# Nanobody mutations against a bacterial twin-arginine translocation pathway signal protein

The target is a bacterial protein annotated as "twin-arginine translocation pathway signal".

Target sequence: MRTNETIRRFFLSRRKFLAASAQLALGLLLSSPLDALSTPTDPHMLSFVHTHTGEQLEITYIPGRYPQTAKSQLKTFLRDYRTGDTHVIDPALMEILSRIQRISGSNGVYEVISGYRSPSTNAYLQRRSPKVAKDSLHMQGMAIDIRLTDVRTKELRDIARQLRSGGVGYYAKSDFLHLDTGHFRCW

Starting nanobody, numbered sequentially along the chain: EVQLVESGGGVVQPGGSLRLSCAASGSTLSFITQAWYRQAPGKQRELVALILSTGATISADSVKGRFTISRVNAKDTVYLQMNSLRPEDTALYYCYMRGTRGGGTDLYWGQGTLVTVSS

All structures and binding effects here are computed, not measured, and may be mistaken.

## Ile58 to Ser

Changing Ile58 to Ser in the binder's CDR2 gives stronger predicted binding than the starting design. Isoleucine only rests against target Gln56, whereas serine hydrogen-bonds to it and also contacts target Val49. Binder Leu50 gains a contact with the same valine. A small polar side chain probably suits the glutamine better and lets the surfaces approach more closely. This mutant becomes the reference, the best design so far, on which further mutations are made.

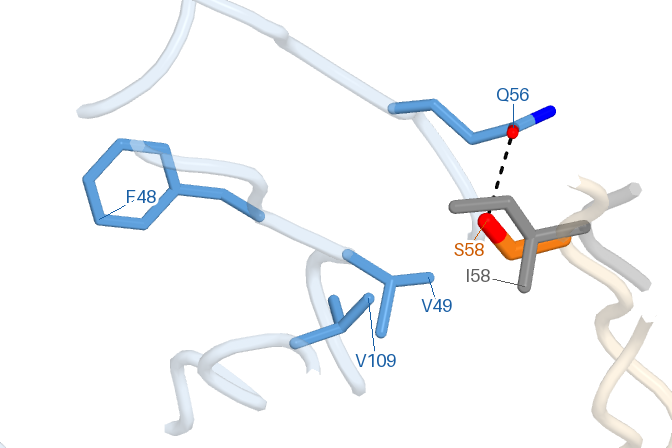
Ile58 to Ser beside target Val49 and Gln56, with the old side chain in gray, the new one in orange and target residues in blue. Dashes in these pictures mark polar contacts in a single prediction; the discussion ignores those that don't recur across predictions.

## Leu52 to Met and Arg98 to Tyr

With Leu52 to Met in CDR2 and Arg98 to Tyr in CDR3, predicted binding is much weaker, and the binder has no reliable placement. In the reference, Leu52 lies against target Val49, Thr51 and Glu111. Arg98 forms a salt bridge with target Asp175 and hydrogen-bonds to target Thr153 and the backbone of Leu148, Thr149 and Val151. Tyrosine lacks the charge and multiple donors for this network, a likely cause, although the methionine may contribute.

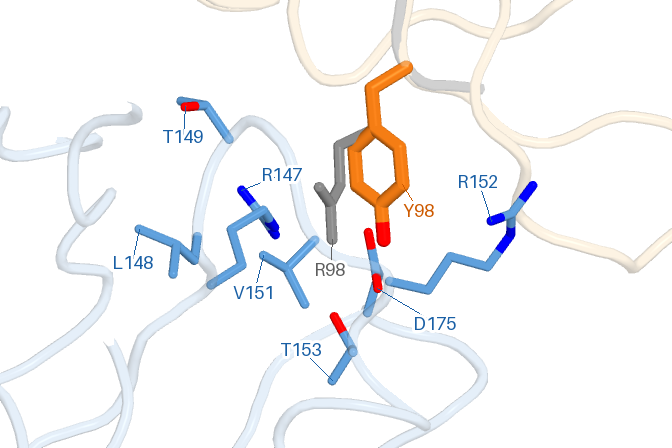
Arg98 to Tyr near target Leu148, Val151, Thr153 and Asp175, with the mutant overlaid on the reference pose.

## Thr33 to Tyr and Tyr96 to Glu

Combining Thr33 to Tyr in CDR1 with Tyr96 to Glu in CDR3 has a strongly negative predicted effect. In the reference, Thr33 hydrogen-bonds to target Glu111, while Tyr96 leans on target Thr149 and bonds to its backbone. The mutant yields no dependable complex. A ring may crowd position 33, and glutamate at 96 may be repelled by target Asp150, but the two effects cannot be separated.

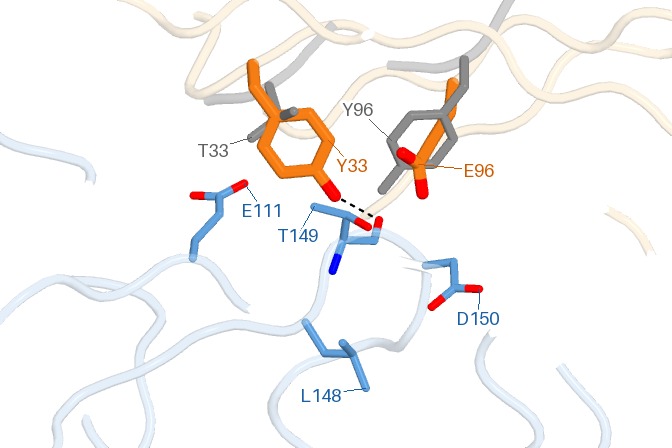
Thr33 to Tyr and Tyr96 to Glu, with target Glu111, Thr149 and Asp150.

## Leu52 to His and Arg98 to Glu

The mutant carrying Leu52 to His and Arg98 to Glu is predicted to bind far more weakly. Its position on the target is uncertain. Histidine makes the contact near target Val49 more polar, while glutamate puts a negative charge where arginine paired with target Asp175. Either could be harmful, and the reference is unchanged.

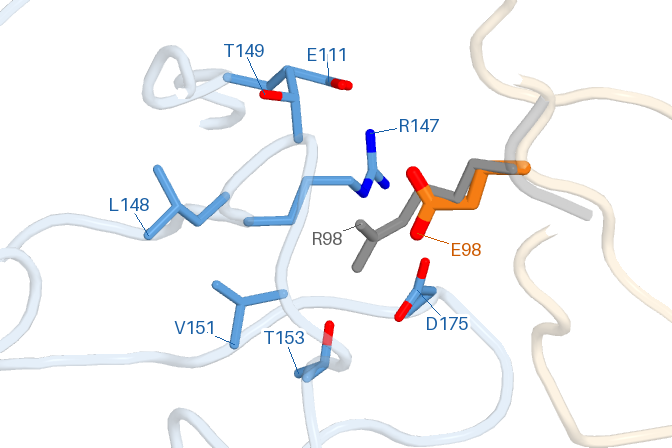
Arg98 to Glu near target Arg147, Thr153 and Asp175, with the mutant superimposed on the reference pose.

## Gly103 to Gln and Leu107 to Trp

Two CDR3 mutations, Gly103 to Gln and Leu107 to Trp, together give stronger predicted binding. Position 103 only grazes target Tyr170 and Ala172 with either residue. Tryptophan meets the same target residues as leucine, Asp150, Val151 and Arg152, but its broad ring may cover that loop more fully.

The binder also shifts. Its Thr33 gains a hydrogen bond to target Arg147, and its Leu47 settles against target Val49 and Gly54. Binder Ile32 leaves target Arg147, and binder Tyr37 and Arg45 lose hydrogen bonds to target Thr149 and Asn107, respectively. This mutant becomes the reference, carrying Ser58, Gln103 and Trp107.

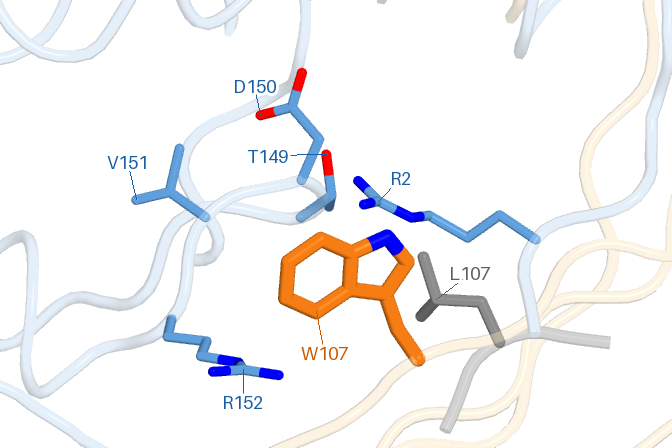
Leu107 to Trp beside target Asp150, Val151 and Arg152.

## Trp107 to Leu

Reverting Trp107 to Leu, with Gln103 retained, makes predicted binding much weaker. Leucine still reaches target Asp150, Val151 and Arg152, but the binder sits differently. This single mutation shows that the reference depends on tryptophan, perhaps because the larger ring steadies its orientation. Whether Gln103 helps remains open.

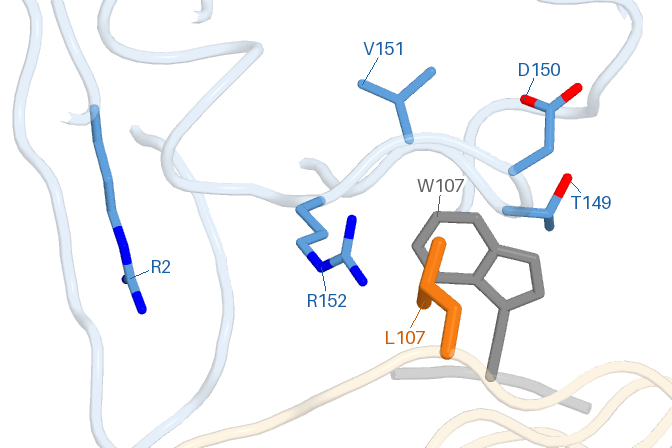
Trp107 to Leu alongside target Asp150, Val151 and Arg152.

## Ser58 to Tyr

The predicted effect of Ser58 to Tyr is strongly negative. In the current reference, serine hydrogen-bonds to the backbone of target Thr51 and touches target Thr53. Tyrosine instead lies across target Ser47, Val49, Gln56 and Val109 and hydrogen-bonds to target Glu58. The binder moves, losing the bond from its Thr33 to target Arg147 and the contacts of its Leu47 with target Val49 and Gly54. The ring appears to find new partners at the cost of a better overall fit.

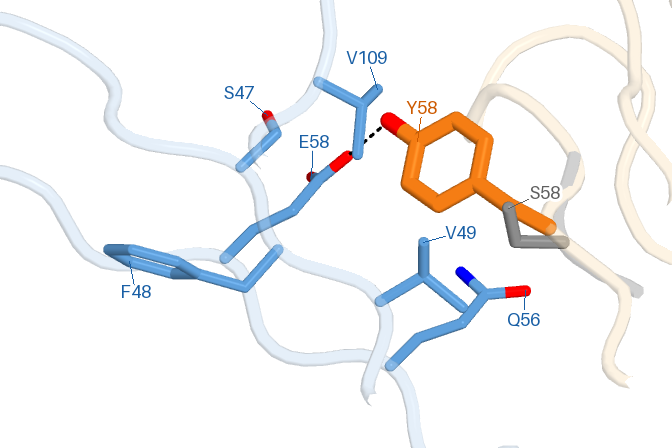
Ser58 to Tyr near target Val49, Gln56 and Glu58, with the reference binder overlaid on the mutant pose.

## Ser58 to Tyr and Gln103 to Gly

Pairing Ser58 to Tyr with Gln103 to Gly also leaves predicted binding far weaker than the reference. Tyrosine takes the same partners as before, and binder Thr33 and Leu47 lose the same contacts. Gly103 stays at the margin, brushing target Ala172 and Lys173. Restoring this flexible residue does not offset the tyrosine.

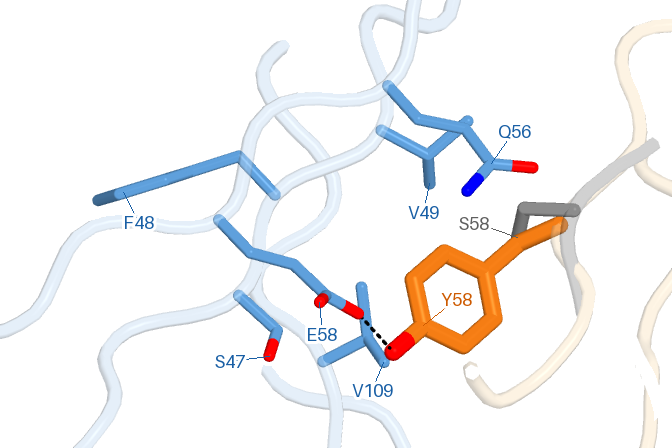
Ser58 to Tyr among target Ser47, Val49, Gln56 and Glu58, with the reference binder placed on the mutant pose.

## Arg98 to Gly

Predicted binding is much weaker when Arg98 is mutated to Gly, and no trustworthy pose emerges. Removing the side chain eliminates the salt bridge with target Asp175 and the donors for target Thr153 and the Leu148 and Val151 backbone. It also removes a like charge beside target Arg147, but any relief is apparently outweighed. Arg98 behaves as an anchor.

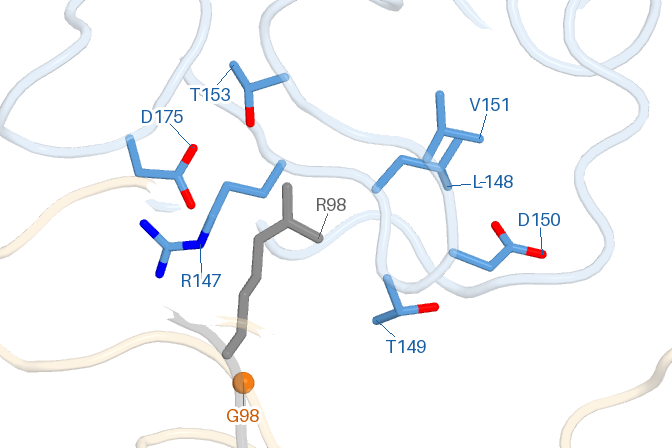
Arg98 to Gly, with target Arg147, Leu148, Val151, Thr153 and Asp175.

## Arg98 to Glu

On its own, Arg98 to Glu has a large negative predicted effect. The binder again lacks a well-defined placement. Glutamate might in principle pair with target Arg147, but it would face target Asp175 and cannot donate hydrogen bonds to backbone carbonyls. As with glycine, loss of the arginine network is the simplest explanation.

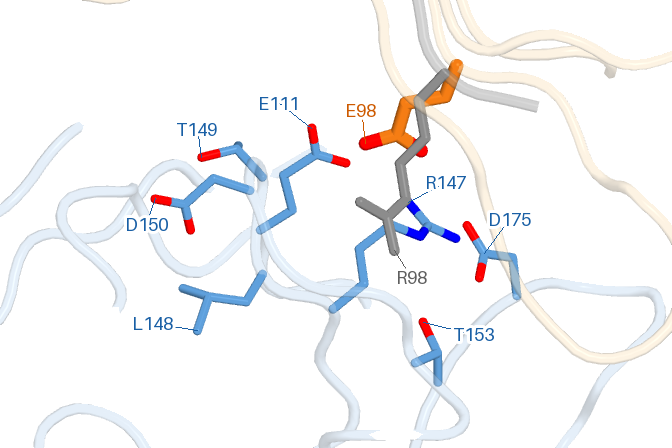
Arg98 to Glu beside target Arg147, Thr153 and Asp175, with the mutant overlaid on the reference pose.

## Ser58 to Phe and Trp107 to Ile

Mutating Ser58 to Phe and Trp107 to Ile weakens predicted binding. Phenylalanine gives up the bond to the target Thr51 backbone and occupies much the same patch as tyrosine. Isoleucine keeps contact with target Asp150, Val151 and Arg152. The binder shifts, and its Tyr37 regains a bond to target Thr149, but its Thr33 and Leu47 again lose their contacts with target Arg147, Val49 and Gly54. Neither mutation can be blamed alone, and the contacts do not clearly explain why the loss is milder than with Tyr58.

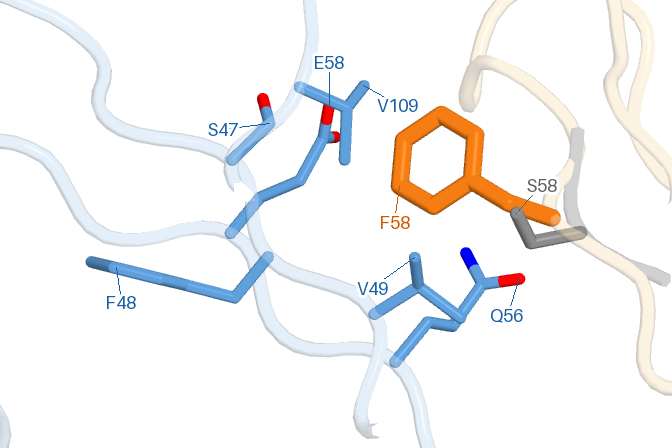
Ser58 to Phe near target Val49, Gln56 and Val109, with the reference binder superimposed on the mutant pose.

## Ser59 to Tyr

Ser59 to Tyr, in CDR2, leaves predicted binding essentially unchanged. Both side chains only skim target Thr53 and Gly54, so the ring probably has room but little to engage. Binder Lys64 loses its hydrogen bond to the target Thr53 backbone without evident cost. The reference keeps Ser59.

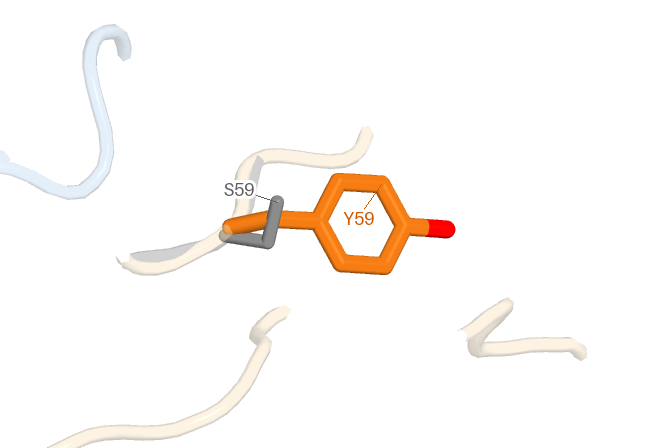
Ser59 to Tyr, with no target residue near enough to be drawn.

## Leu50 to Lys and Ser59 to Thr

For the CDR2 pair Leu50 to Lys and Ser59 to Thr, the predicted effect is strongly negative. The complex can no longer be modelled with confidence. Leu50 rests against target Thr51 in the reference, and burying a charge there could be costly. Since position 59 is peripheral and tolerates tyrosine, lysine is the likelier cause, though it is not tested alone.

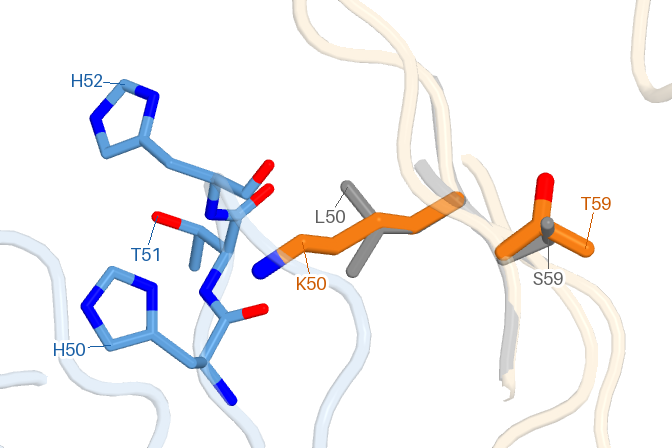
Leu50 to Lys and Ser59 to Thr, with target His50, Thr51 and His52 and the mutant overlaid on the reference pose.

## Leu52 to Ala

Shortening Leu52 to Ala gives weaker predicted binding. Alanine still touches target Thr51, but the binder slides. Binder Thr54 and Ser58 form new hydrogen bonds to the backbone of target Thr51 and Gly54, respectively, and binder Ala56 meets target His52. In exchange, binder Thr33 loses target Arg147, and binder Leu47 loses target Val49 and Gly54. Leucine's bulk seems to help hold the reference arrangement.

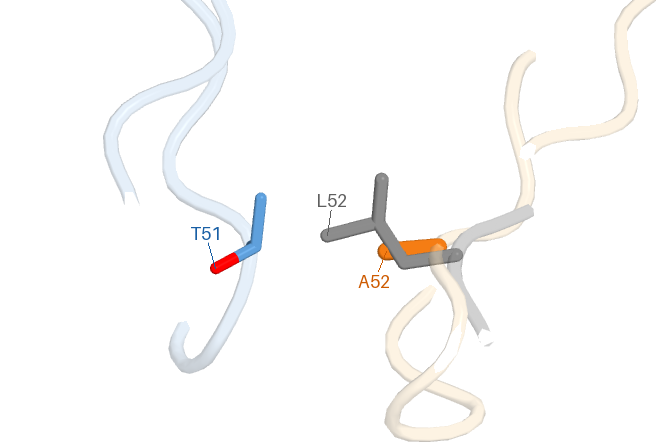
Leu52 to Ala beside target Thr51, with the reference binder laid over the mutant pose.

## Leu50 to Val and Tyr108 to Pro

Leu50 to Val, combined with Tyr108 to Pro in CDR3, makes predicted binding far weaker and leaves the pose unresolved. Valine is shorter and may fit less well against target Thr51. Tyr108 has no consistent target contact, but proline could distort the backbone next to binder Trp107. This mutant does not distinguish the two explanations.

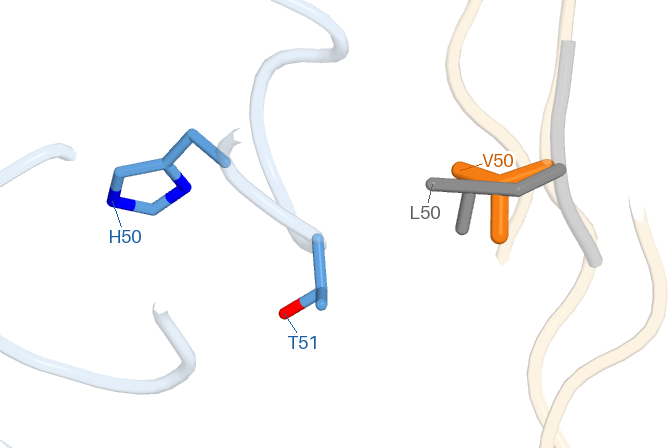
Leu50 to Val near target His50 and Thr51, with the mutant superimposed on the reference pose.

## Trp107 to Tyr

The predicted effect of Trp107 to Tyr is large and negative. Tyrosine retains contact with target Asp150, Val151 and Arg152 and adds a hydrogen bond to the Asp150 backbone. A like-charge approach between binder Asp61 and target Glu55 also disappears. These changes do not explain the loss. Taken with the leucine result, it suggests that the size and shape of tryptophan matter more than aromatic character alone.

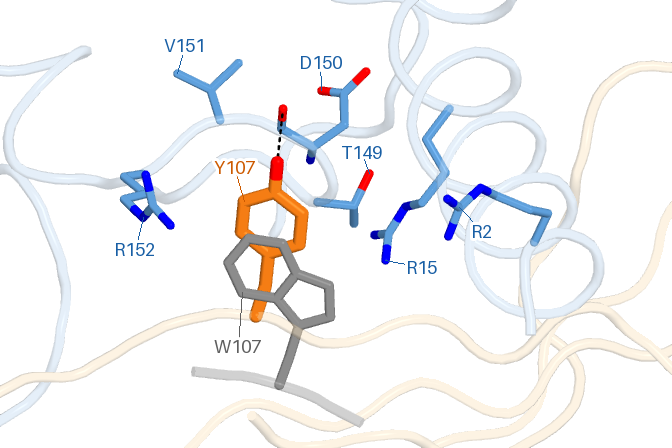
Trp107 to Tyr beside target Asp150, Val151 and Arg152.

## Ser59 to His

Mutating Ser59 to His has a neutral predicted effect. Histidine, like serine, makes only glancing contact with target Thr53 and Gly54. The bond from binder Lys64 to the target Thr53 backbone again proves dispensable, and the reference is retained.

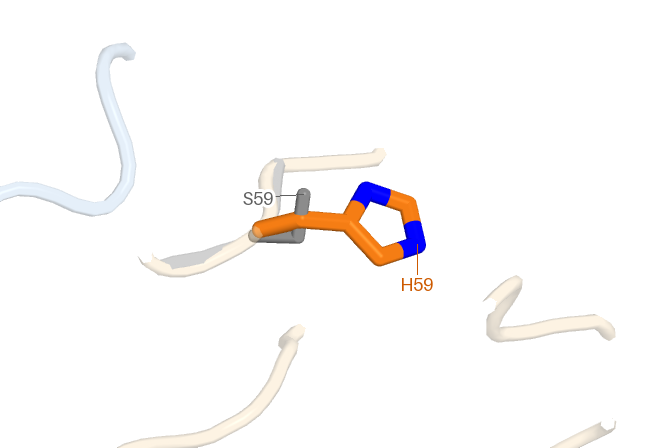
Ser59 to His, with no target residue close enough to appear.

## The resulting design

The best design overall carries Ile58 to Ser, Gly103 to Gln and Leu107 to Trp. Its predicted binding is much stronger than that of the starting nanobody, and its interface is modelled with confidence.

Final sequence: EVQLVESGGGVVQPGGSLRLSCAASGSTLSFITQAWYRQAPGKQRELVALILSTGATSSADSVKGRFTISRVNAKDTVYLQMNSLRPEDTALYYCYMRGTRGQGTDWYWGQGTLVTVSS

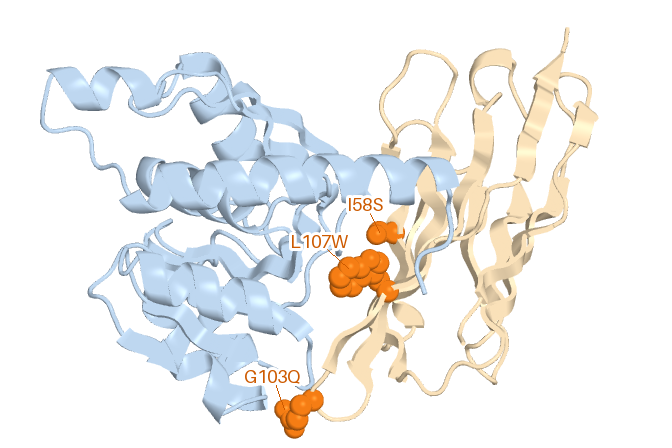
The whole final complex, with the target in pale blue, the binder in pale orange and side chains that differ from the start as orange spheres.

## What this target wants from a binder

The predictions favor a CDR3 that grips the target segment from Leu148 to Thr153. Binder position 98 calls for arginine, which donates hydrogen bonds to this segment and pairs with target Asp175. Position 107 calls for tryptophan over target Asp150, Val151 and Arg152, where leucine and tyrosine are poor substitutes. Binder Tyr96 against target Thr149, and binder Asp106 paired with target Arg152, support this patch, though neither is tested alone.

Around target Thr51, the predictions favor a small hydrogen-bonding serine at binder position 58 and leucine at 52, and probably leucine at 50. They also favor the orientation in which binder Thr33 bonds to target Glu111 and Arg147 while binder Leu47 rests on target Val49 and Gly54. Binder position 59 tolerates larger residues without gain, and Gln103 has no demonstrated role of its own.

The changes predicted to be worth avoiding are removing or reversing the charge at 98, shrinking 107 or 52, and placing an aromatic ring at 58. Added contacts are a poor guide here, since several mutants gain hydrogen bonds yet are predicted to bind more weakly.